# Edits to a minibinder against a Flavobacterium DinB superfamily protein

The target is a DinB superfamily protein from Flavobacterium, possibly a single domain of it.

Target sequence: MTNLNTLLVQLENHIPNIEKTNSKISNSTIGWQIDHCLMVINGVIGQLAKSNPADFKPKWGFYKWLIFTTGSIPRGKVRAPKVVTPVEIASAEDLKSKLEFTKNNLKQFNELQATSFFNHPIFGNLNVKQSEKFLAIHTQHHLKIIEDILK

Starting binder: GDEFDFFDEDNEDFLDEFAEEIVKELAAFEDEELIKIAKKFLKKVKKLQNIKSPKKKKKLIKKLFKKMLKKLAKFFNPEGAKKIKKIIKKIDQ

A model of the two together, with the target as the first chain:
């Protein structure tokens, strides 16, 4: 599993292409894909930091099992929650600033208790290790979308 | 083992509930193509409700589950699809 720091560098390398689209692959720009990833990463870290570890209550799910076992998200008609859906067109400068913030924000993983959690709308509570793995899977999914847009 | 080992459960009611839960999870994700695949699996599992042999019913449900996984694999990247193929082989063991 590629770590999040490496994935952030890969996202950063696509900033020169933020305006590019390919309707065969996605209705959104590469800039949207980058911004969405950063919103999800920072949102999950925020929830982990605010969670009470004593309240962690994991659950089993078929889709959770499938995603974590395969290490990938299937490409279908799945909508992101509105809080992680970009509504404005981010500039290259904005994305660079968000990337630097996100790189620093990743350091919070070193300070979290093991059962600090993120409450995924489908998977339920994900502890720190599961959340980091989810973020890597999710970010890599969108990086592959970006790469396909550029083909 | 991992979470997939639940097929070693002998509870017949668990397998029906498992199929219904798959549909609920995918419906919550609003993925039309994945939901359609899961609903077909559930429909076929329900047709097995009158089979009295727990061993025969479990074998048939495993076969249906493998078919569902094969259909789902089409929506994964090549690496994910390869892992699904490995899972299907483990179900046969």
């Amino acid at each position: 599993m590629t770590n999040l720091n490496t994935l952030l560098v890969q996202l950063e390398n696509h900033i020169p292409n933020i305006e590019k689209t390919n309707s065969k692959i996605s209705n959104s720009t590469i800039g949207w894909q980058i911004d969405h990833c950063l919103m999800v990463i920072n949102g999950v870290i925020g929830q982990l930091a605010k969670s009470n570890p004593a309240d962690f209550k994991p659950k089993w799910g078929f889709y959770k099992w499938l995603i974590f076992t395969t290490g990938s998200i299937p490409r279908g008609k799945v909508r992101a929650p509105k809080v992680v859906t970009p509504v404005e067109i981010a500039s290259a400068e904005d994305l660079k600033s968000k990337l630097e913030f996100t790189k620093n924000n990743l350091k919070q993983f070193n300070e979290l208790q093991a059962t600090s959690f993120f409450n995924h709308p489908i998977f339920g509570n994900l502890n720190v290790k599961q959340s980091e793995k989810f973020l890597a899977i999710h970010t890599q999914h969108h990086l592959k979308i970006i790469e396909d847009i550029l083909k | 083992g991992d979470e997939f080992d639940f097929f070693d459960e002998d509870n017949e009611d668990f397998l029906d509930e498992f199929a219904e839960e798959i549909v609920k999870e995918l419906a919550a994700f609003e993925d039309e193509e994945l939901i359609k695949i899961a609903k077909k699996f559930l429909k076929k599992v329900k047709k097995l409700q009158n089979i009295k042999s727990p061993k025969k019913k479990k074998k048939l449900i495993k076969k249906l589950f493998k078919k569902m996984l094969k259909k789902l694999a089409k929506f994964f990247n090549p690496e994910g699809a390869k892992k699904i193929k490995k899972i299907i082989k483990k179900i046969d063991q």

All structures and effects on binding described here are computed predictions rather than measurements.

## Step 1: Glu25Arg, Leu72Val, Glu79Asp

For the binder carrying Glu25Arg, Leu72Val and Glu79Asp, predicted affinity declines sharply. No reliable complex emerges, so the starting design remains the current lead. There, Glu25 in helix 2 hydrogen-bonds to the backbone of target Phe62 and Tyr63, a role for which arginine is poorly suited. Valine also shortens the reach from helix 4 to target Phe62, while Glu79 has no stable contact to lose.

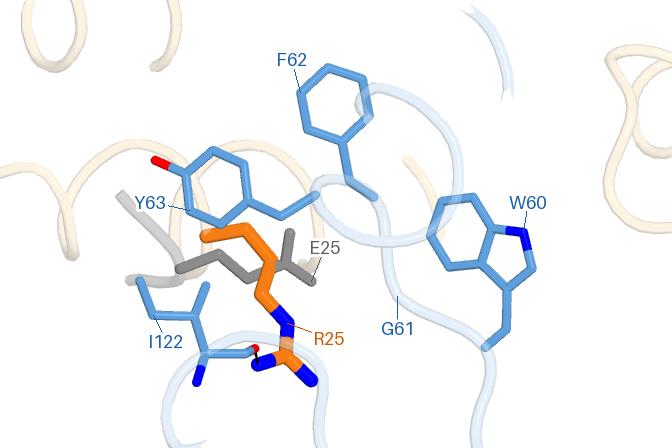
Glu25Arg beside target Trp60, Gly61, Phe62, Tyr63 and Ile122, with the old side chain gray, the new one orange and target residues blue. These views use one predicted model apiece and draw its polar contacts as dashes; a bond that most other predictions lack is treated as absent in the text.

## Step 2: Glu3Gln, Leu34Phe, Leu69Ser

Where Glu3Gln, Leu34Phe and Leu69Ser are made, modelled affinity falls steeply, leaving the binding geometry unresolved. The original residues lie against target Trp65, Pro74 and Phe62, respectively. A small polar serine in helix 4 plausibly covers the Phe62 ring poorly, although the three effects cannot be separated.

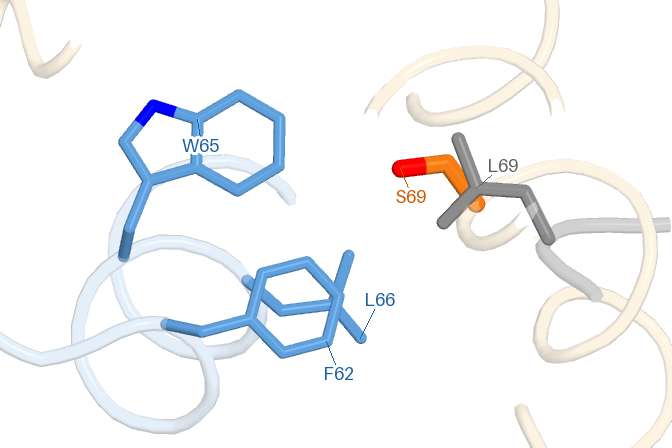
Leu69Ser with target Phe62, Trp65 and Leu66.

## Step 3: Phe29Glu, Phe75His, Asn77Asp

With Phe29Glu, Phe75His and Asn77Asp, binding is predicted to improve, and the variant becomes the current lead. At position 29 in helix 2, glutamate gives up contact with target Phe123 but hydrogen-bonds to Tyr63 and reaches Val78. Asp77, in a binder loop, forms a salt bridge to target Lys144, while His75 retains the backbone hydrogen bond to target Arg75. The new polar pairings may together explain the gain.

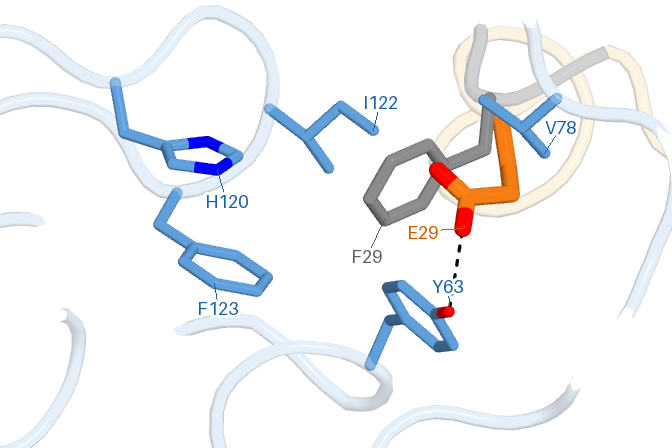
Phe29Glu with target Tyr63, Val78, His120, Ile122 and Phe123.

## Step 4: Glu29Lys, Leu34Met, Phe76Met

The Glu29Lys, Leu34Met, Phe76Met variant is expected to bind less strongly than the current lead. Lys29 keeps the hydrogen bond to target Tyr63, and Met34 rests on target Pro74. Met76, however, reaches target Thr70 while losing Leu66, Ile67 and Ile73, suggesting that a flexible chain fills this hydrophobic patch less well than a ring.

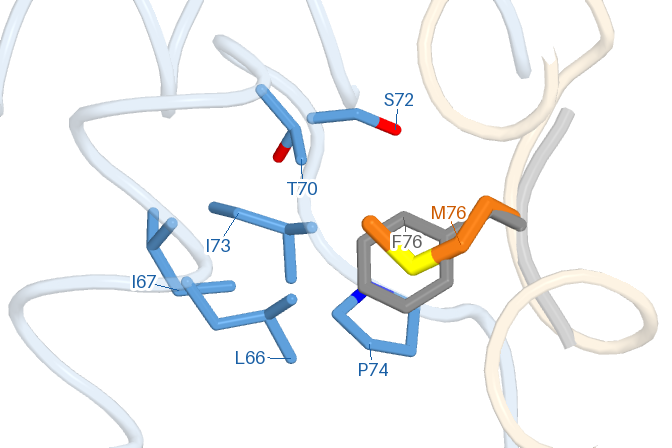
Phe76Met with target Leu66, Ile67, Thr70, Ser72, Ile73 and Pro74.

## Step 5: Ala28Val, Asp31Asn, Leu34Arg

The computed verdict on Ala28Val, Asp31Asn and Leu34Arg is a gain, and all three are carried forward. Valine turns a glancing contact from helix 2 into packing against target Pro121 and Ile122. Arg34 in helix 3 lies along target Pro74 and hydrogen-bonds to the Arg75 backbone, which leucine's side chain cannot do. Asn31, like the aspartate before it, only grazes the target.

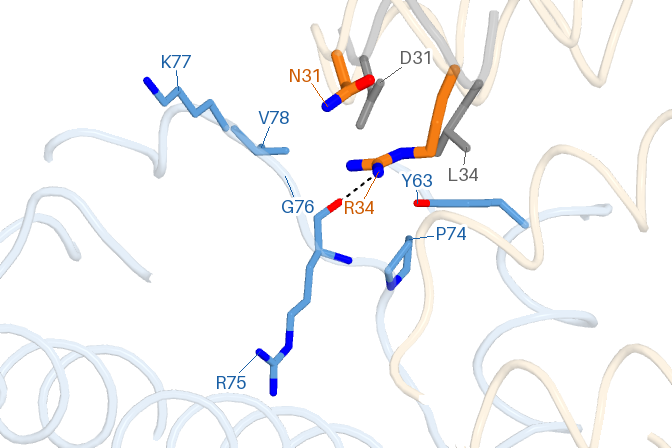
Leu34Arg and Asp31Asn with target Tyr63, Pro74, Arg75, Gly76, Lys77 and Val78.

## Step 6: Phe4Ile, Leu26Ser, Leu72Arg

For the Phe4Ile, Leu26Ser, Leu72Arg variant, predicted affinity drops heavily, and no dependable pose is found. In the current lead, Phe4 meets target Trp60 and Trp65, Leu26 meets Phe62 and Tyr63, and Leu72 meets Phe62. Smaller, polar or charged replacements probably suit this aromatic surface poorly.

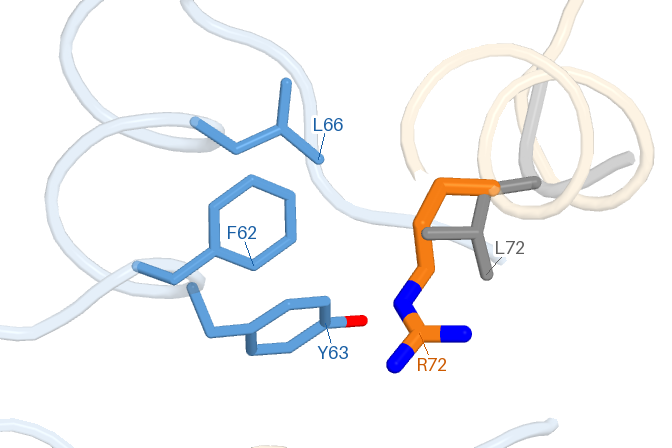
Leu72Arg with target Phe62, Tyr63 and Leu66.

## Step 7: Asp2Tyr, Phe18Ile, Glu29Leu

Where Asp2Tyr, Phe18Ile and Glu29Leu are made, modelled affinity falls. Tyr2 finds new contacts with target Lys64 and Phe68, but Ile18 only brushes Trp60, and Leu29 cannot hydrogen-bond to Tyr63. The losses in helix 2 apparently outweigh the addition near the binder's N-terminus.

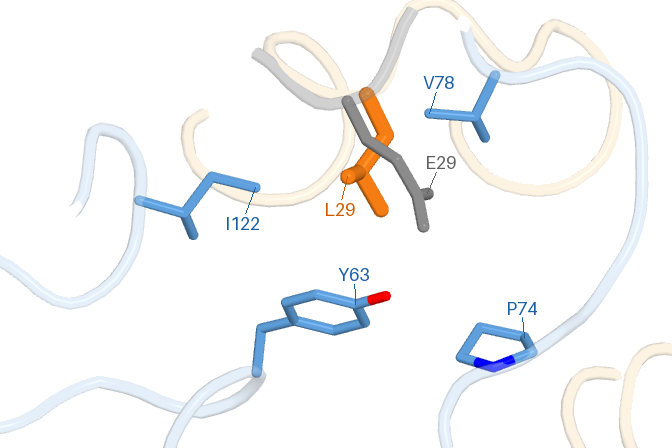
Glu29Leu with target Tyr63, Pro74, Val78 and Ile122.

## Step 8: Glu29Arg, His75Tyr, Lys83Leu

With Glu29Arg, His75Tyr and Lys83Leu, predicted binding is greatly weakened relative to the current lead. The binder shifts, and Arg29 loses target Tyr63. Leu83 in helix 5 still touches target Thr70 but lacks the amine that bonded to its backbone. Tyr75 preserves the backbone link to target Arg75, so the two lost hydrogen bonds are likelier causes.

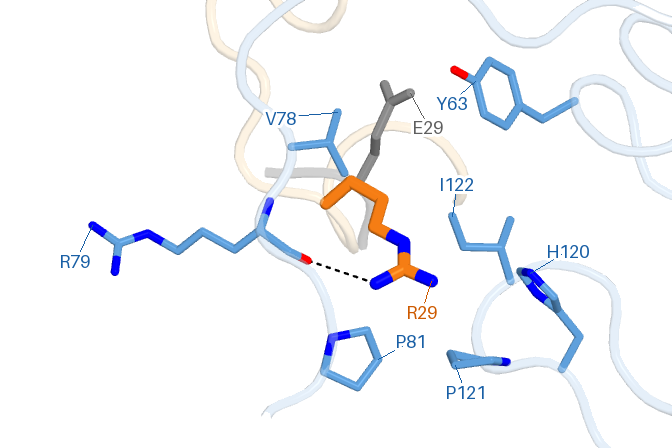
Glu29Arg with target Tyr63, Val78, Arg79, Pro81, His120, Pro121 and Ile122.

## Step 9: Phe4Tyr, Leu26Val, Phe76Thr

The Phe4Tyr, Leu26Val, Phe76Thr variant is expected to bind far less strongly than the current lead, and its placement is uncertain. Threonine is probably too small to span target Leu66, Ile67 and Ser72 to Pro74 as Phe76 does. The other edits shorten a side chain facing target Phe62 and Tyr63 and add a hydroxyl beside Trp60 and Trp65.

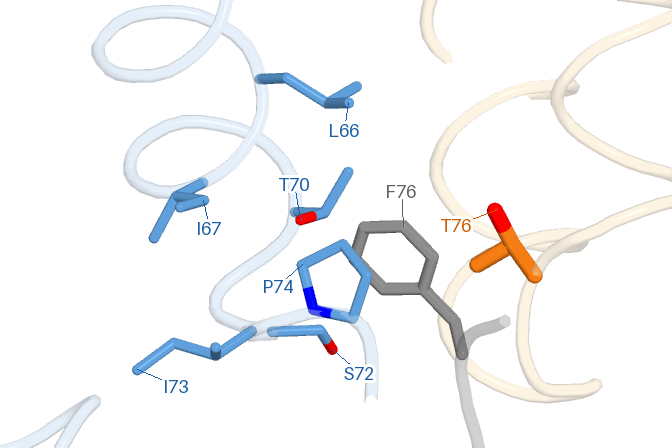
Phe76Thr with target Leu66, Ile67, Thr70, Ser72, Ile73 and Pro74.

## Step 10: Phe4Asp, Glu29Phe, His75Leu

The computed verdict on Phe4Asp, Glu29Phe and His75Leu is a large loss. Asp4 in helix 1 lets go of target Trp60 and Trp65, and the restored Phe29 touches target Tyr63 without hydrogen-bonding to it. Leu75 keeps the bond to target Arg75, as expected of an interaction between backbones.

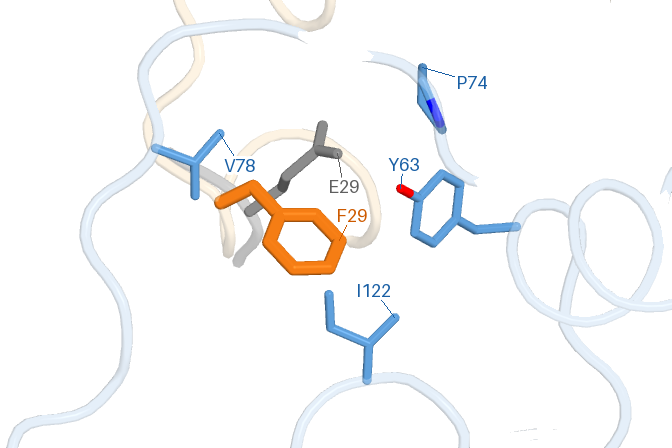
Glu29Phe with target Tyr63, Pro74, Val78 and Ile122.

## Step 11: Glu3Asn, Lys40Asp, Lys44Asp

For the Glu3Asn, Lys40Asp, Lys44Asp variant, predicted affinity improves, making it the current lead. None of these positions, in the N-terminal loop and helix 3, holds a stable target contact before or after, and some packing elsewhere disappears. The contacts do not explain the gain, though a more negative binder might complement the site's lysines and arginines.

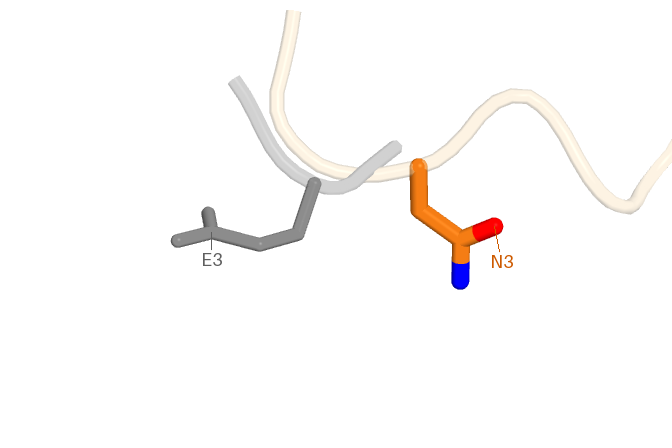
Glu3Asn, with no target residue close enough to be drawn.

## Step 12: Gly1Asn, Ile22Leu, Ile84Tyr

Where Gly1Asn, Ile22Leu and Ile84Tyr are made, modelled affinity falls sharply. Asn1 stays off the interface, Leu22 still meets target Phe62, and Tyr84 adds target Thr70 to the existing Leu66 contact. Yet binder Leu69 and Leu72 lose Phe62, and binder Phe76 loses Leu66. The bulkier tyrosine or the differently branched leucine may disturb neighbouring packing.

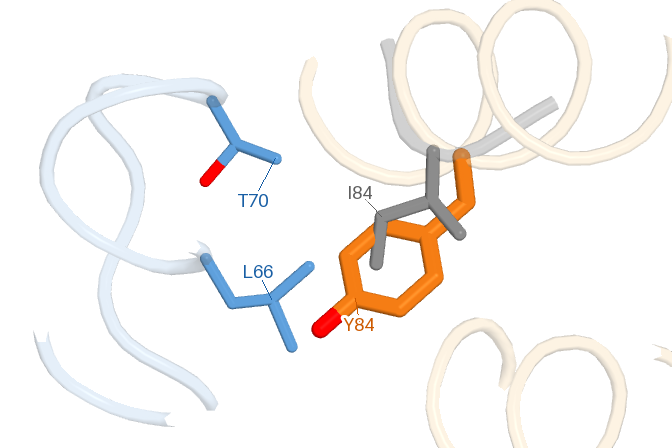
Ile84Tyr with target Leu66 and Thr70.

## Step 13: Asp2Glu, Glu25Trp, Phe76Tyr

With Asp2Glu, Glu25Trp and Phe76Tyr, predicted binding is much weaker than for the current lead. Position 2 loses only a marginal contact, and Tyr76 keeps the phenylalanine's partners. Trp25 forfeits the hydrogen bonds to the target's Phe62 and Tyr63 backbone, while binder Leu26 and Glu29 also lose Tyr63, pointing to the missing carboxylate as a likely cause.

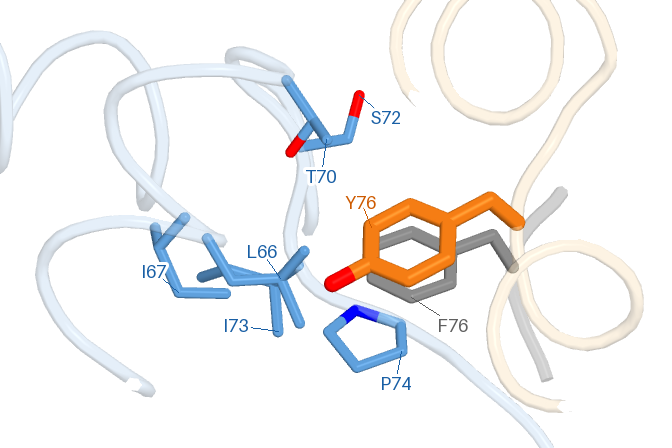
Phe76Tyr with target Leu66, Ile67, Thr70, Ser72, Ile73 and Pro74.

## Step 14: Phe18Leu, Val28Ser, Phe65Met, Leu69Glu

The Phe18Leu, Val28Ser, Phe65Met, Leu69Glu variant is expected to bind far less strongly than the current lead, with no trustworthy complex. The edits remove rings that meet target Trp60, Phe62 and Trp65, a valine against Ile122, and a leucine against Phe62. Placing glutamate's charge on that last nonpolar contact is plausibly costly.

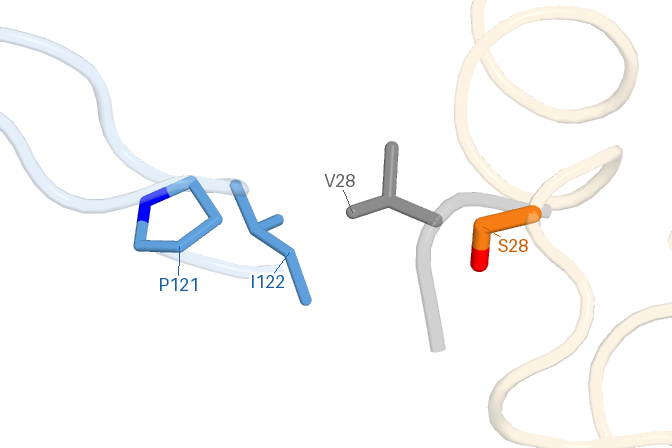
Val28Ser, with the variant laid onto the earlier design's pose, beside target Pro121 and Ile122.

## Step 15: Asp8Glu, Glu17Lys, Glu30Gly, Ile61Phe

The computed verdict on Asp8Glu, Glu17Lys, Glu30Gly and Ile61Phe is a gain, and this variant becomes the current lead. Only position 30, in the loop after helix 2, contacts the target. Glycine surrenders a salt bridge to target Arg79, but the backbone of binder Ala27 now hydrogen-bonds to that residue, and Glu29 regains target Val78 and Ile122. A more flexible loop may permit this fit, although the other edits could contribute indirectly.

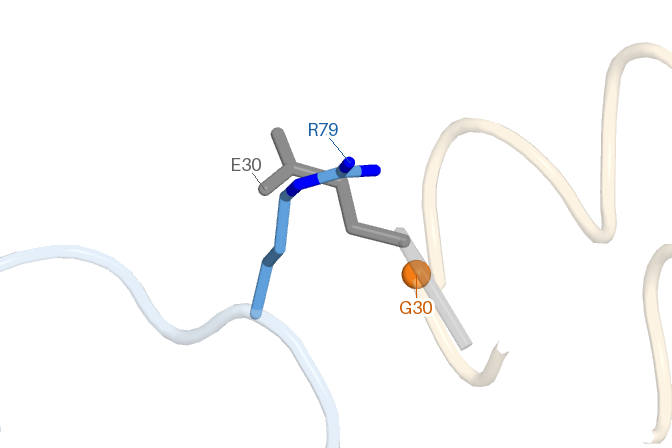
Glu30Gly with target Arg79.

## Step 16: Glu79Val, Gly80Ser, Lys83Leu

For the Glu79Val, Gly80Ser, Lys83Leu variant, predicted affinity declines steeply. Binder Glu79 by now forms a salt bridge to target Lys144, which valine removes, and Leu83 again loses the hydrogen bond to target Thr70. Ser80 reaches target Pro74, but the binder moves, suggesting that the two charged residues help position helix 5.

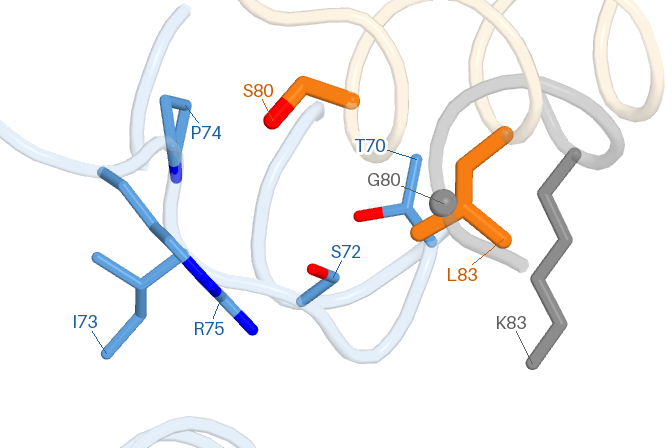
Lys83Leu and Gly80Ser with target Thr70, Ser72, Ile73, Pro74 and Arg75.

## Step 17: Glu25Lys, Arg34Met, Asp77Asn

Where Glu25Lys, Arg34Met and Asp77Asn are made, modelled affinity drops heavily and no pose is well defined. Each edit removes the group behind a polar link: the carboxylate at the target's Phe62 and Tyr63 backbone, the guanidinium at its Arg75 backbone, and the charge paired with its Lys144. Their separate costs are unknown.

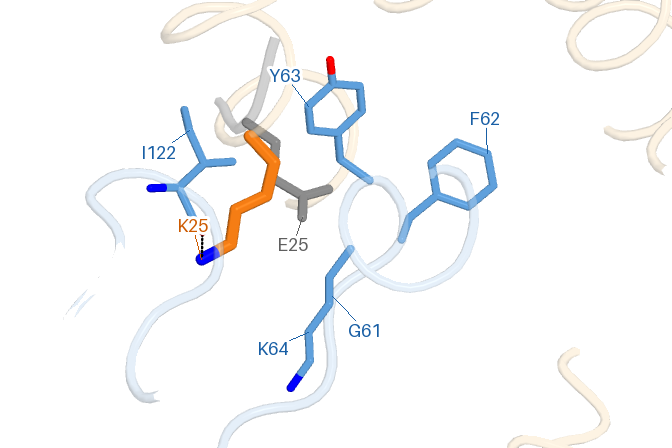
Glu25Lys with target Gly61, Phe62, Tyr63, Lys64 and Ile122.

## Step 18: Phe18Ile, Glu25Met, Gly30Asp

With Phe18Ile, Glu25Met and Gly30Asp, predicted binding is greatly weakened relative to the current lead. Met25 touches target Phe62 and Tyr63 without bonding to their backbone, and Ile18 again only skims target Trp60. Asp30 meets target Val78, but the link from binder Ala27 to target Arg79 disappears. The added packing evidently does not make up for these losses.

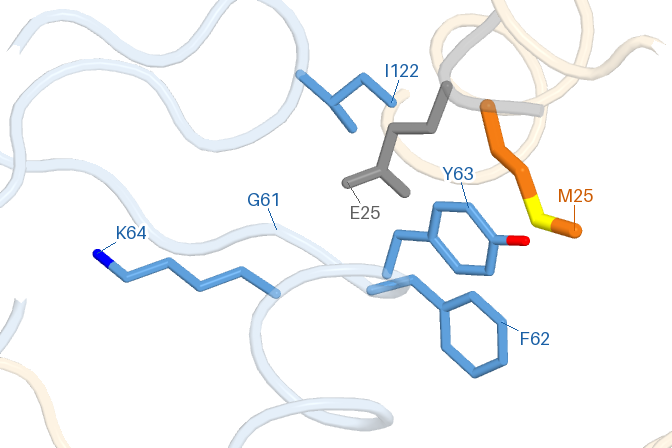
Glu25Met with target Gly61, Phe62, Tyr63, Lys64 and Ile122.

## The final design and what the target favors

The best design combines the edits of steps 3, 5, 11 and 15. It is predicted to bind far better than the starting binder, with a confidently modelled interface.

Final binder: GDNFDFFEEDNEDFLDKFAEEIVKELAVEGNEERIKIAKDFLKDVKKLQNIKSPKKKKKLFKKLFKKMLKKLAKHFDPEGAKKIKKIIKKIDQ

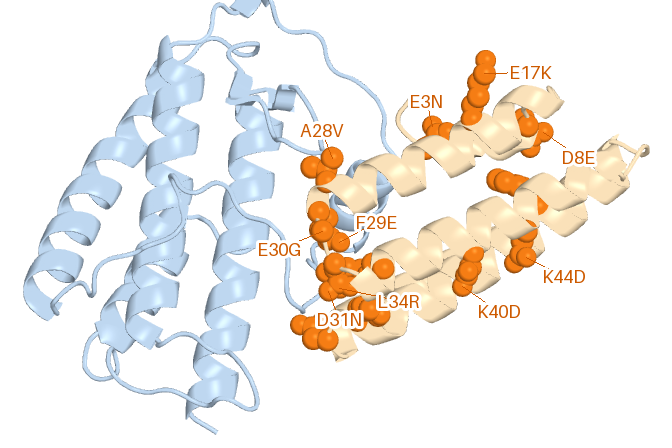
The final complex, with the target pale blue, the binder pale orange and side chains that differ from the start as orange spheres.

Because edits always come in groups, the preferences of individual positions are inferred. The predictions favor a hydrophobic surround for target Phe62, supplied by binder Ile22, Phe65, Met68, Leu69 and Leu72. They also favor binder Phe18 against target Trp60, Leu26 against Tyr63, Val28 against Pro121 and Ile122, and Phe76 and Ile84 around Leu66.

Around this core, the predictions favor specific polar partners. Binder Glu25 caps the target backbone at Phe62 and Tyr63, and every variant replacing it fares far worse. Binder Glu29 bonds to target Tyr63, Asp77 and Glu79 pair with target Lys144, and Arg34 and Lys83 reach the target backbone at Arg75 and Thr70. Binder position 75 bonds through its own backbone with every side chain tried, and glycine at position 30 appears to accommodate target Arg79.

The predictions argue against shrinking the hydrophobic core, placing polar or charged groups on target Phe62, and trading these hydrogen bonds and salt bridges for extra bulk.